# Side-chain swaps in a nanobody against the sulfurtransferase TusE

The target is the sulfurtransferase TusE from Clostridia: MLPPVEQREAIKAKAEQRGINLTEDHWRLIEVSYAYYQKHQTICTLRKLIKLSGLEKKRIYQLFPGNPIGEISQITGLPMPKEC

The starting nanobody, numbered sequentially along its chain: QVQLQESGGGLVQAGGSLRLSCAAAGRLSNILFTGWFRQAPGKEREFVGTMGSVLGTTYYADSVKGRFIISRDNAKNTVYLQMNSLKPEDTAVYYCAASEIASLKEEYYGYWGQGTQVTVSS

Predicted structure:
Amino acid sequence: MLPPVEQREAIKAKAEQRGINLTEDHWRLIEVSYAYYQKHQTICTLRKLIKLSGLEKKRIYQLFPGNPIGEISQITGLPMPKEC
Amino acid sequence: QVQLQESGGGLVQAGGSLRLSCAAAGRLSNILFTGWFRQAPGKEREFVGTMGSVLGTTYYADSVKGRFIISRDNAKNTVYLQMNSLKPEDTAVYYCAASEIASLKEEYYGYWGQGTQVTVSS
């Protein structure tokens, strides 16, 4: 696992390649997803992300248009959930 | 089982600085957020700021943003709160808290220190 600084820079670079400039609210969602993965070995669902982050669904889609969980997976390298 | 011990509180003049420490001991591998809360006399406890353990990203209440800085020393299992440009309204008991839940929300912090007093004189 890369040191936290290097991990954050890698995530930022991948987000920029996908046209996303990461703000504090983006980082809140990314940190929650990473923390959830650390504990559960799967990225959280959108429902869980809303509850844990405290951000509303509308805001999350403003930050990551289209597929928020998919975008977070792409920029972090965290795998999508295997089960539905 | 996580034990948290705050230190570094005291009396400081307005405009001054103080650094609080939160030393952690016990089973630390499950901790996902470590942060700071404060409670002024007669007021509800309020969020100050927190740090995620995995990415080290920090988050602050608007009232302290730009003035307070959270950092950590993993070798010492210690999280710090550097408080700059202190105001009398920052006077409070400061608590270190830790969470095993993937959330920044106060209700998910299950471990708390006993608190350290910070007093800012005008």
């Amino acid at each position: 696992m890369l040191p936290p600084v290097e991990q954050r820079e890698a995530i930022k670079a991948k987000a920029e390649q996908r046209g996303i400039n990461l703000t504090e609210d983006h980082w809140r969602l990314i940190e929650v997803s990473y923390a959830y993965y650390q504990k559960h070995q799967t990225i959280c669902t959108l429902r869980k992300l809303i509850k844990l982050s405290g951000l509303e669904k509308k805001r999350i889609y403003q930050l990551f248009p289209g597929n928020p969980i998919g975008e977070i997976s792409q920029i972090t390298g965290l795998p999508m959930p295997k089960e539905c | 089982q996580v034990q948290l011990q705050e230190s570094g509180g005291g009396l400081v003049q307005a405009g001054g600085s103080l650094r609080l420490s939160c030393a952690a001991a016990g089973r630390l591998s499950n901790i996902l957020f470590t942060g700071w809360f404060r409670q002024a006399p007669g007021k509800e406890r309020e969020f100050v700021g927190t740090m995620g353990s995995v990415l080290g990203t920090t988050y602050y209440a608007d009232s302290v943003k730009g003035r307070f800085i959270i950092s950590r020393d993993n070798a010492k299992n210690t999280v710090y709160l550097q408080m700059n440009s202190l105001k009398p309204e920052d006077t409070a008991v400061y608590y270190c808290a830790a969470s095993e839940i993937a959330s920044l929300k106060e209700e998910y912090y299950g471990y708390w220190g006993q608190g350290t007093q910070v007093t800012v004189s005008s």

All structures and outcomes here are computed predictions, and none has been tested experimentally.

## Leucine in place of Glu100

With leucine in place of Glu100 in CDR3, the nanobody likely ranks above the starting design as a binder. Both residues hydrogen-bond to the target's Lys39 through their backbone, so the local contacts don't explain the gain. Elsewhere, the binder's Val54 adds a backbone hydrogen bond to target Glu31. This variant becomes the working design.

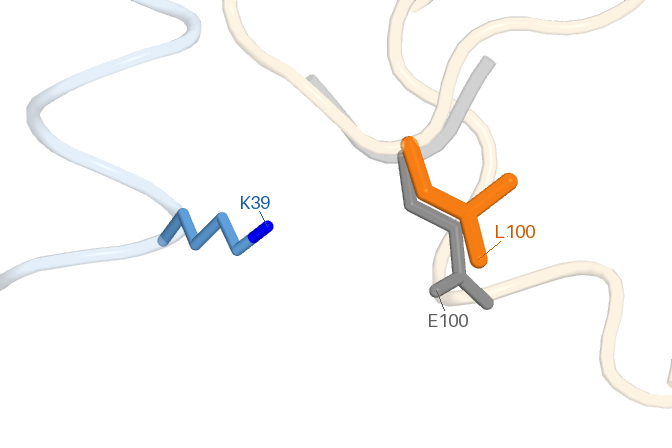
Leucine in place of Glu100 beside target Lys39, with the old side chain gray, the new one orange and target residues blue. In every panel, a dashed line is a polar contact in that particular model; a bond that most other predictions lack is treated as absent in the text.

## Valine in place of Thr57

Valine in place of Thr57 in CDR2 weakens predicted binding. Threonine rests against the target's Trp27 and hydrogen-bonds to its Glu31 through both side chain and backbone. Valine keeps Trp27 and reaches target Arg8, but the bonds to Glu31 disappear. The two residues are similar in shape, so the missing hydroxyl is the likely cause. Thr57 stays.

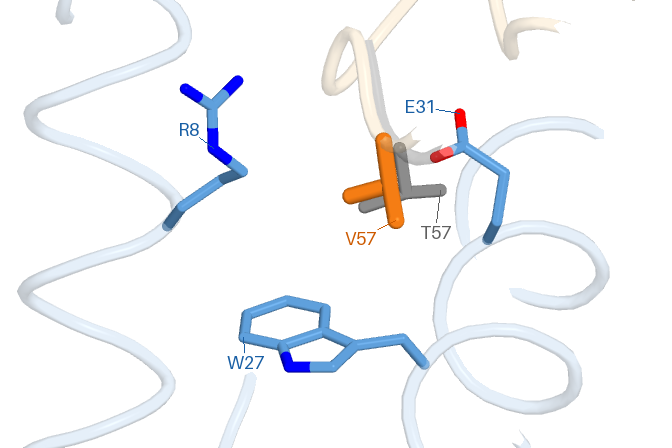
Valine in place of Thr57, with target Arg8, Trp27 and Glu31.

## Arginine in place of Leu32

With arginine in place of Leu32 in CDR1, the interface is predicted to bind much worse. Leucine lies against Ala35 and Lys39 on a target helix, whereas the variant has no reliable docked position. A long cation is plausibly a poor match for a small nonpolar patch beside a lysine. Leu32 stays.

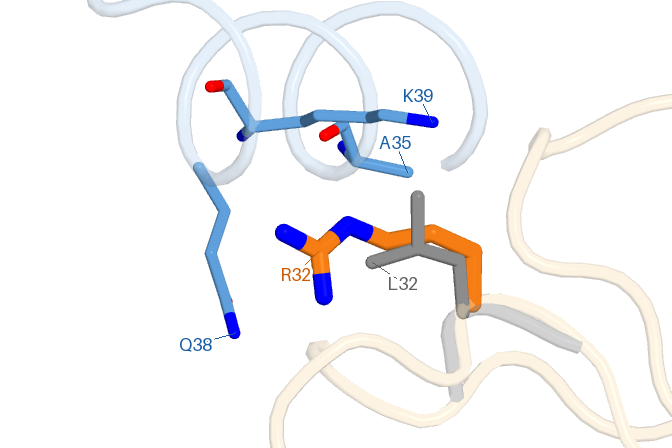
Arginine in place of Leu32, overlaid on the earlier pose, with target Ala35, Gln38 and Lys39.

## Lysine in place of Gly52

Lysine in place of the binder's Gly52 makes the modelled nanobody far less sticky toward the target. This CDR2 glycine only grazes the target's Glu31. Lysine could in principle pair with that acid, but no convincing complex emerges, which suggests there is little room for a side chain. The swap is dropped.

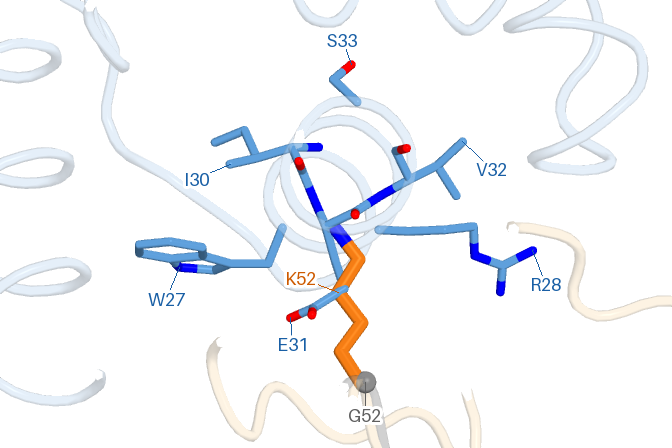
Lysine in place of Gly52, overlaid on the earlier pose, with target Trp27, Arg28 and Ile30 through Ser33.

## Arginine in place of Leu55

Arginine in place of Leu55 in CDR2 is predicted to be very unfavorable for binding. Leucine nestles among the target's Gln7, Ile11, Trp27, Ile30, Glu31 and Tyr34, while its backbone hydrogen-bonds to Arg8 and Glu31. With arginine, the nanobody docks differently and forms a salt bridge to target Glu9. That ion pair apparently cannot replace a well-seated hydrophobic anchor, so Leu55 stays.

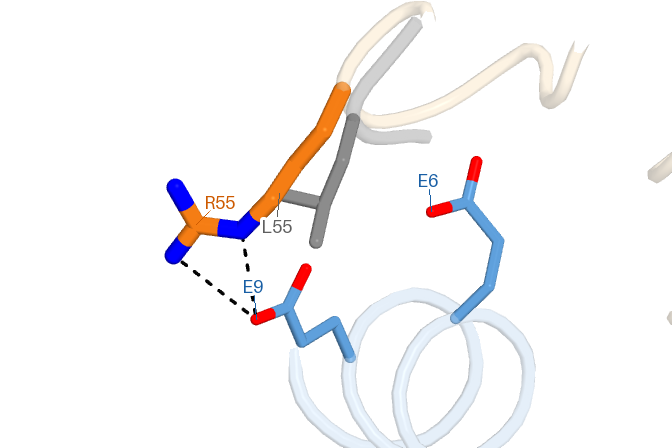
Arginine in place of Leu55, with the old binder overlaid on the new pose, near target Glu6 and Glu9.

## Tryptophan in place of Ala102

With tryptophan in place of Ala102 in CDR3, the nanobody likely ranks far below the working design. Alanine sits against the target's Ala35 and Tyr36. Tryptophan instead lies on target Arg28 and makes a backbone-to-backbone hydrogen bond with Leu52, while the binder's Tyr59 lets go of target Trp27. The ring seems too large for alanine's spot, and the swap is dropped.

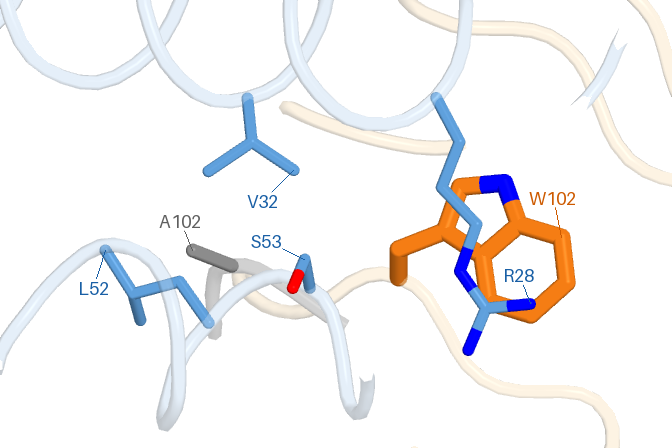
Tryptophan in place of Ala102, with the old binder overlaid on the new pose, near target Arg28, Val32, Leu52 and Ser53.

## Tryptophan in place of Gly56

Tryptophan in place of Gly56 in CDR2 improves predicted binding. Glycine merely brushes the target's Arg8 and Glu31. Tryptophan reaches target Pro4, and the binder's Val54 picks up target Met1. Aromatic rings pair well with proline, so the gain plausibly comes from covering more nonpolar surface near the target's N-terminus. Trp56 joins Leu100 in the working design.

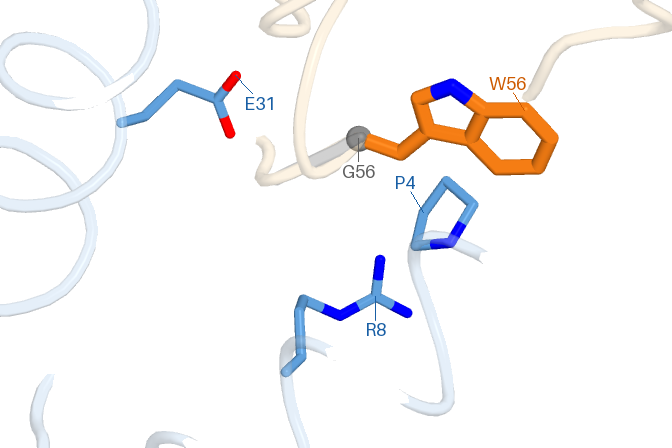
Tryptophan in place of Gly56, with target Pro4, Arg8 and Glu31.

## Histidine in place of Leu55

With histidine in place of the binder's Leu55, the computed interface binds much worse. Leucine's broad contact with the target shrinks to a faint touch on Glu31. The pose shifts, and CDR1 loses its hold on target Glu31, Ala35 and Lys39. A flat, polar ring seems a poor substitute for a branched hydrocarbon here, so leucine is kept.

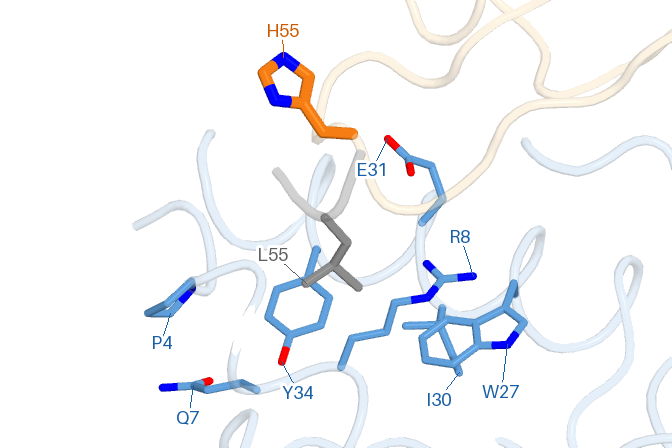
Histidine in place of Leu55, with target Pro4, Gln7, Arg8, Trp27, Ile30, Glu31 and Tyr34.

## Aspartate in place of Ser103

Aspartate in place of Ser103 in CDR3 leaves the nanobody far less sticky in the prediction. Serine touches the target's Leu52 and hydrogen-bonds to its backbone. Aspartate instead forms a salt bridge with target Arg28, and the binder's Leu32 and Phe33 lose contacts. A carboxylate cannot donate a hydrogen bond as serine can, which may be why the loop moves. Ser103 stays.

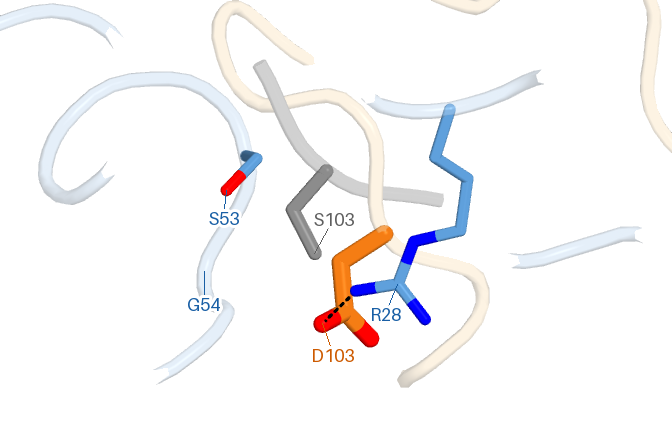
Aspartate in place of Ser103, with the old binder overlaid on the new pose, near target Arg28, Ser53 and Gly54.

## Methionine in place of Ala102

Methionine in place of the binder's Ala102 is strongly unfavorable for predicted binding. Like tryptophan, it leaves the target's Ala35 and Tyr36 for Arg28 and the Leu52 backbone. The binder's Leu32 and Leu100 both lose target Lys39, and its Leu55 loses target Ile11. Even a flexible side chain appears too big, so alanine remains.

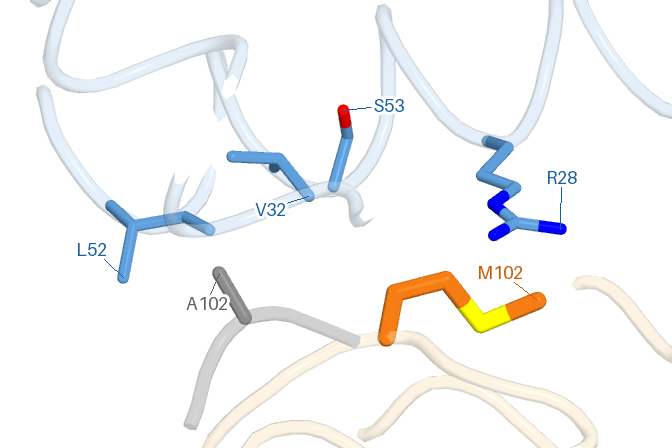
Methionine in place of Ala102, with the old binder overlaid on the new pose, near target Arg28, Val32, Leu52 and Ser53.

## Alanine in place of Leu55

With alanine in place of the binder's Leu55, the nanobody likely ranks well below the working design. No trustworthy pose is found. Alanine is nonpolar too, but a methyl group probably cannot span the space between the target's Gln7, Ile11 and Tyr34. Size seems to matter along with hydrophobicity, and Leu55 stays.

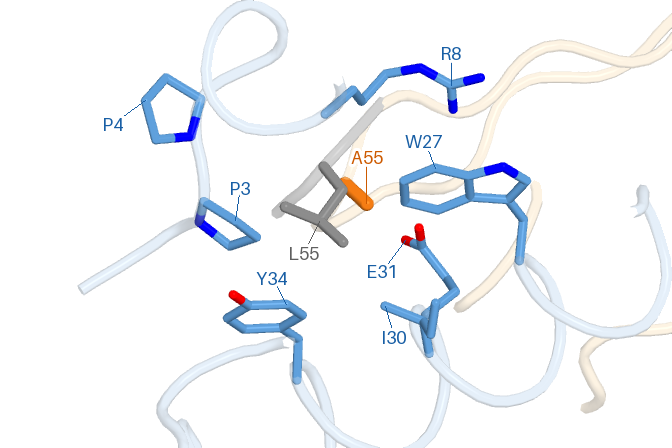
Alanine in place of Leu55, with target Pro3, Pro4, Arg8, Trp27, Ile30, Glu31 and Tyr34.

## Valine in place of Ala102

Valine in place of the binder's Ala102 sharply weakens predicted binding. It keeps the target's Ala35 and Tyr36 and adds Val32 and Leu52, which looks attractive locally. But the binder loses the same contacts with target Lys39 and Ile11 as it does with methionine. The extra bulk may wedge the partners apart, and the swap is dropped.

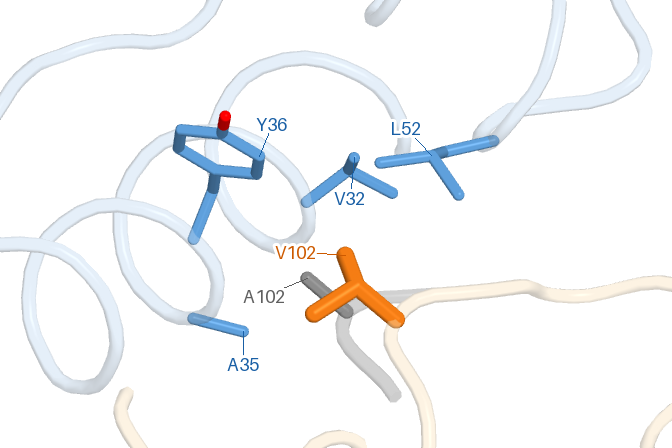
Valine in place of Ala102, with target Val32, Ala35, Tyr36 and Leu52.

## Arginine in place of Tyr59

With arginine in place of Tyr59 in CDR2, the interface is expected to bind worse. Tyrosine lies along the target's Glu24 and Arg28. Arginine keeps Glu24 and gains a salt bridge to target Asp25, but brings its positive charge close to Arg28. Repulsion and the loss of the ring may outweigh the new pair. Tyr59 stays.

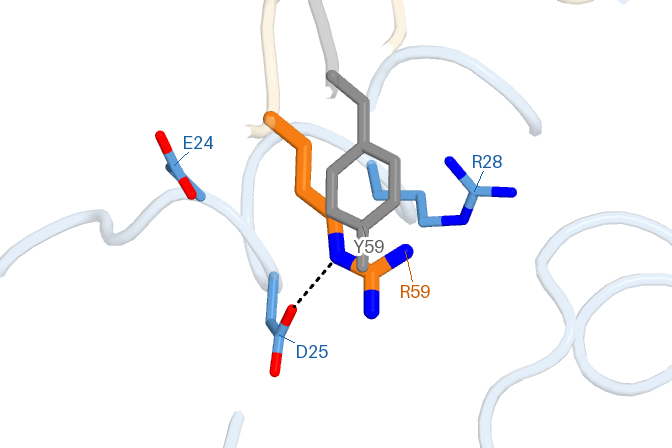
Arginine in place of Tyr59, with target Glu24, Asp25 and Arg28.

## Phenylalanine in place of Leu32

Phenylalanine in place of the binder's Leu32 makes the modelled nanobody less sticky. The ring keeps the target's Ala35 and trades Lys39 for Val32 and Leu52, while the neighboring Phe33 loses target Glu31. The penalty is milder than with arginine, suggesting that nonpolar character helps but leucine's shape fits better. Leucine is kept.

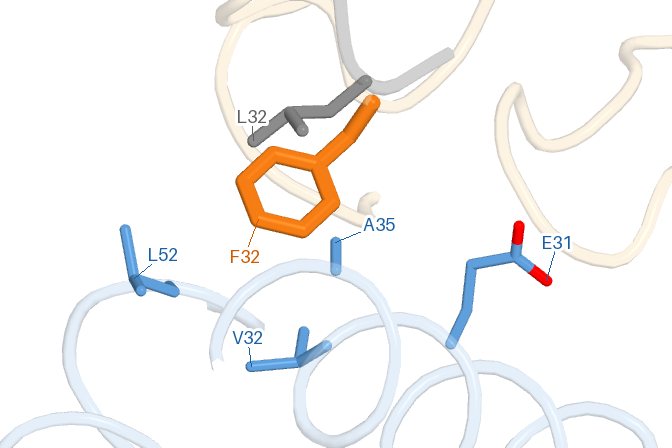
Phenylalanine in place of Leu32, with the old binder overlaid on the new pose, near target Glu31, Val32, Ala35 and Leu52.

## Arginine in place of Leu55, with Trp56 present

Arginine in place of the binder's Leu55 is again very unfavorable for predicted binding. As before, leucine's contacts give way to a different pose with a salt bridge to target Glu9. Having Trp56 next door does not make up for the leucine, which stays.

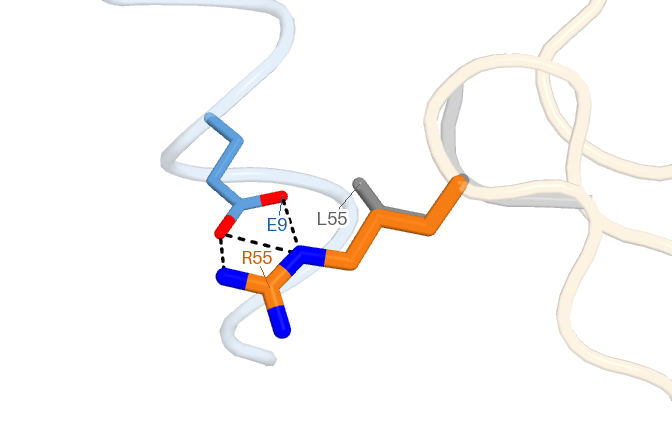
Arginine in place of Leu55, with the old binder overlaid on the new pose, near target Glu9.

## Aspartate in place of Asn30

With aspartate in place of Asn30 in CDR1, the nanobody likely ranks above the working design. Asparagine has no stable target contact, whereas the similarly sized aspartate forms a salt bridge with target Lys39. The pose shifts: the binder's Leu32 leaves target Ala35 and Lys39, its Phe33 reaches target Arg28, and its Ser53 backbone bonds to target Glu31. The ion pair probably drives the gain, though the rearrangement may contribute. Asp30 is carried forward.

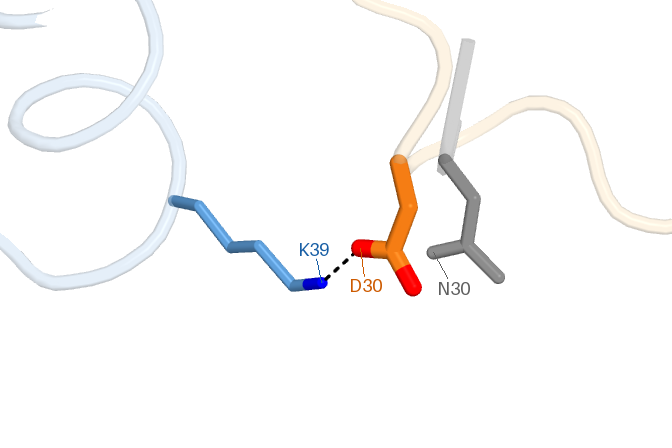
Aspartate in place of Asn30, with the old binder overlaid on the new pose, near target Lys39.

## Serine in place of Gly52

Serine in place of the binder's Gly52 weakens predicted binding. Where glycine hardly meets the target's Glu31, serine hydrogen-bonds to it, as does the binder's Thr57. However, the backbone bonds from binder Ser53 and Val54 to that same glutamate are lost. As with lysine, though less severely, a side chain seems to disturb the loop's close fit. Gly52 stays.

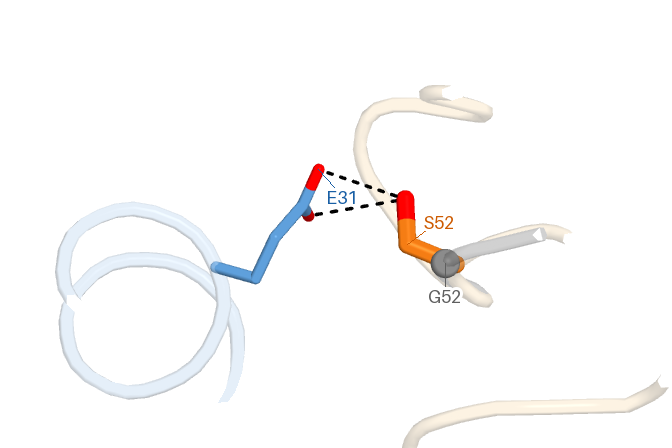
Serine in place of Gly52, with target Glu31.

## What the predictions favor against TusE

The best design overall carries Asp30, Trp56 and Leu100. It is predicted to bind far better than the starting nanobody, with a confidently modelled interface.

Its sequence is: QVQLQESGGGLVQAGGSLRLSCAAAGRLSDILFTGWFRQAPGKEREFVGTMGSVLWTTYYADSVKGRFIISRDNAKNTVYLQMNSLKPEDTAVYYCAASLIASLKEEYYGYWGQGTQVTVSS

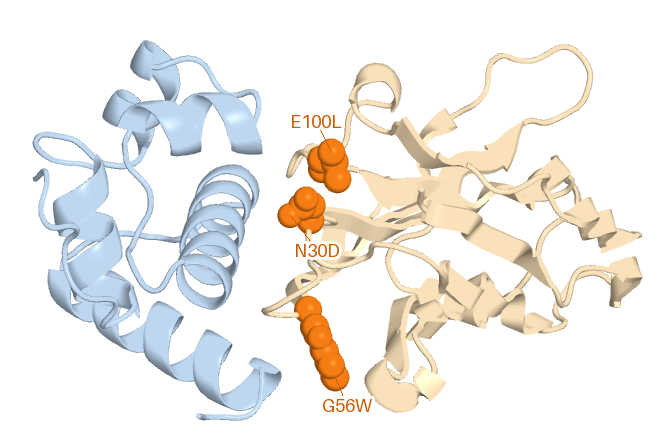
The whole final complex, with the target pale blue, the binder pale orange and side chains that differ from the start as orange spheres.

The predictions favor a binder built around the target helix that carries Glu31. In CDR2, the backbones of Ser53, Val54 and Leu55 hydrogen-bond to that glutamate, and position 52 does best as glycine. Binder position 55 needs a sizable aliphatic anchor like leucine, seated among the target's Gln7, Arg8, Ile30 and Tyr34. Next to it, the predictions favor tryptophan at 56 against target Pro4, threonine over valine at 57 by target Trp27, and tyrosine at 59 along target Glu24, Trp27 and Arg28.

In CDR1, they favor an acid at position 30 facing target Lys39, and leucine at 32, which ends up against target Leu52. In CDR3, leucine is preferred to glutamate at 100 for reasons the contacts leave unclear, and serine to aspartate at 103. Position 102 does best as alanine, whose backbone bonds to target Arg28 and Leu52 in the final pose, although every larger residue was tried before that shift.

The swaps to avoid, by these predictions, are added bulk at binder positions 52 and 102, small or polar residues at 55, and positive charge at 32, 52, 55 or 59. A new salt bridge is favored where it recruits an idle residue, as at 30, but not where it replaces an existing fit, as at 55, 59 and 103.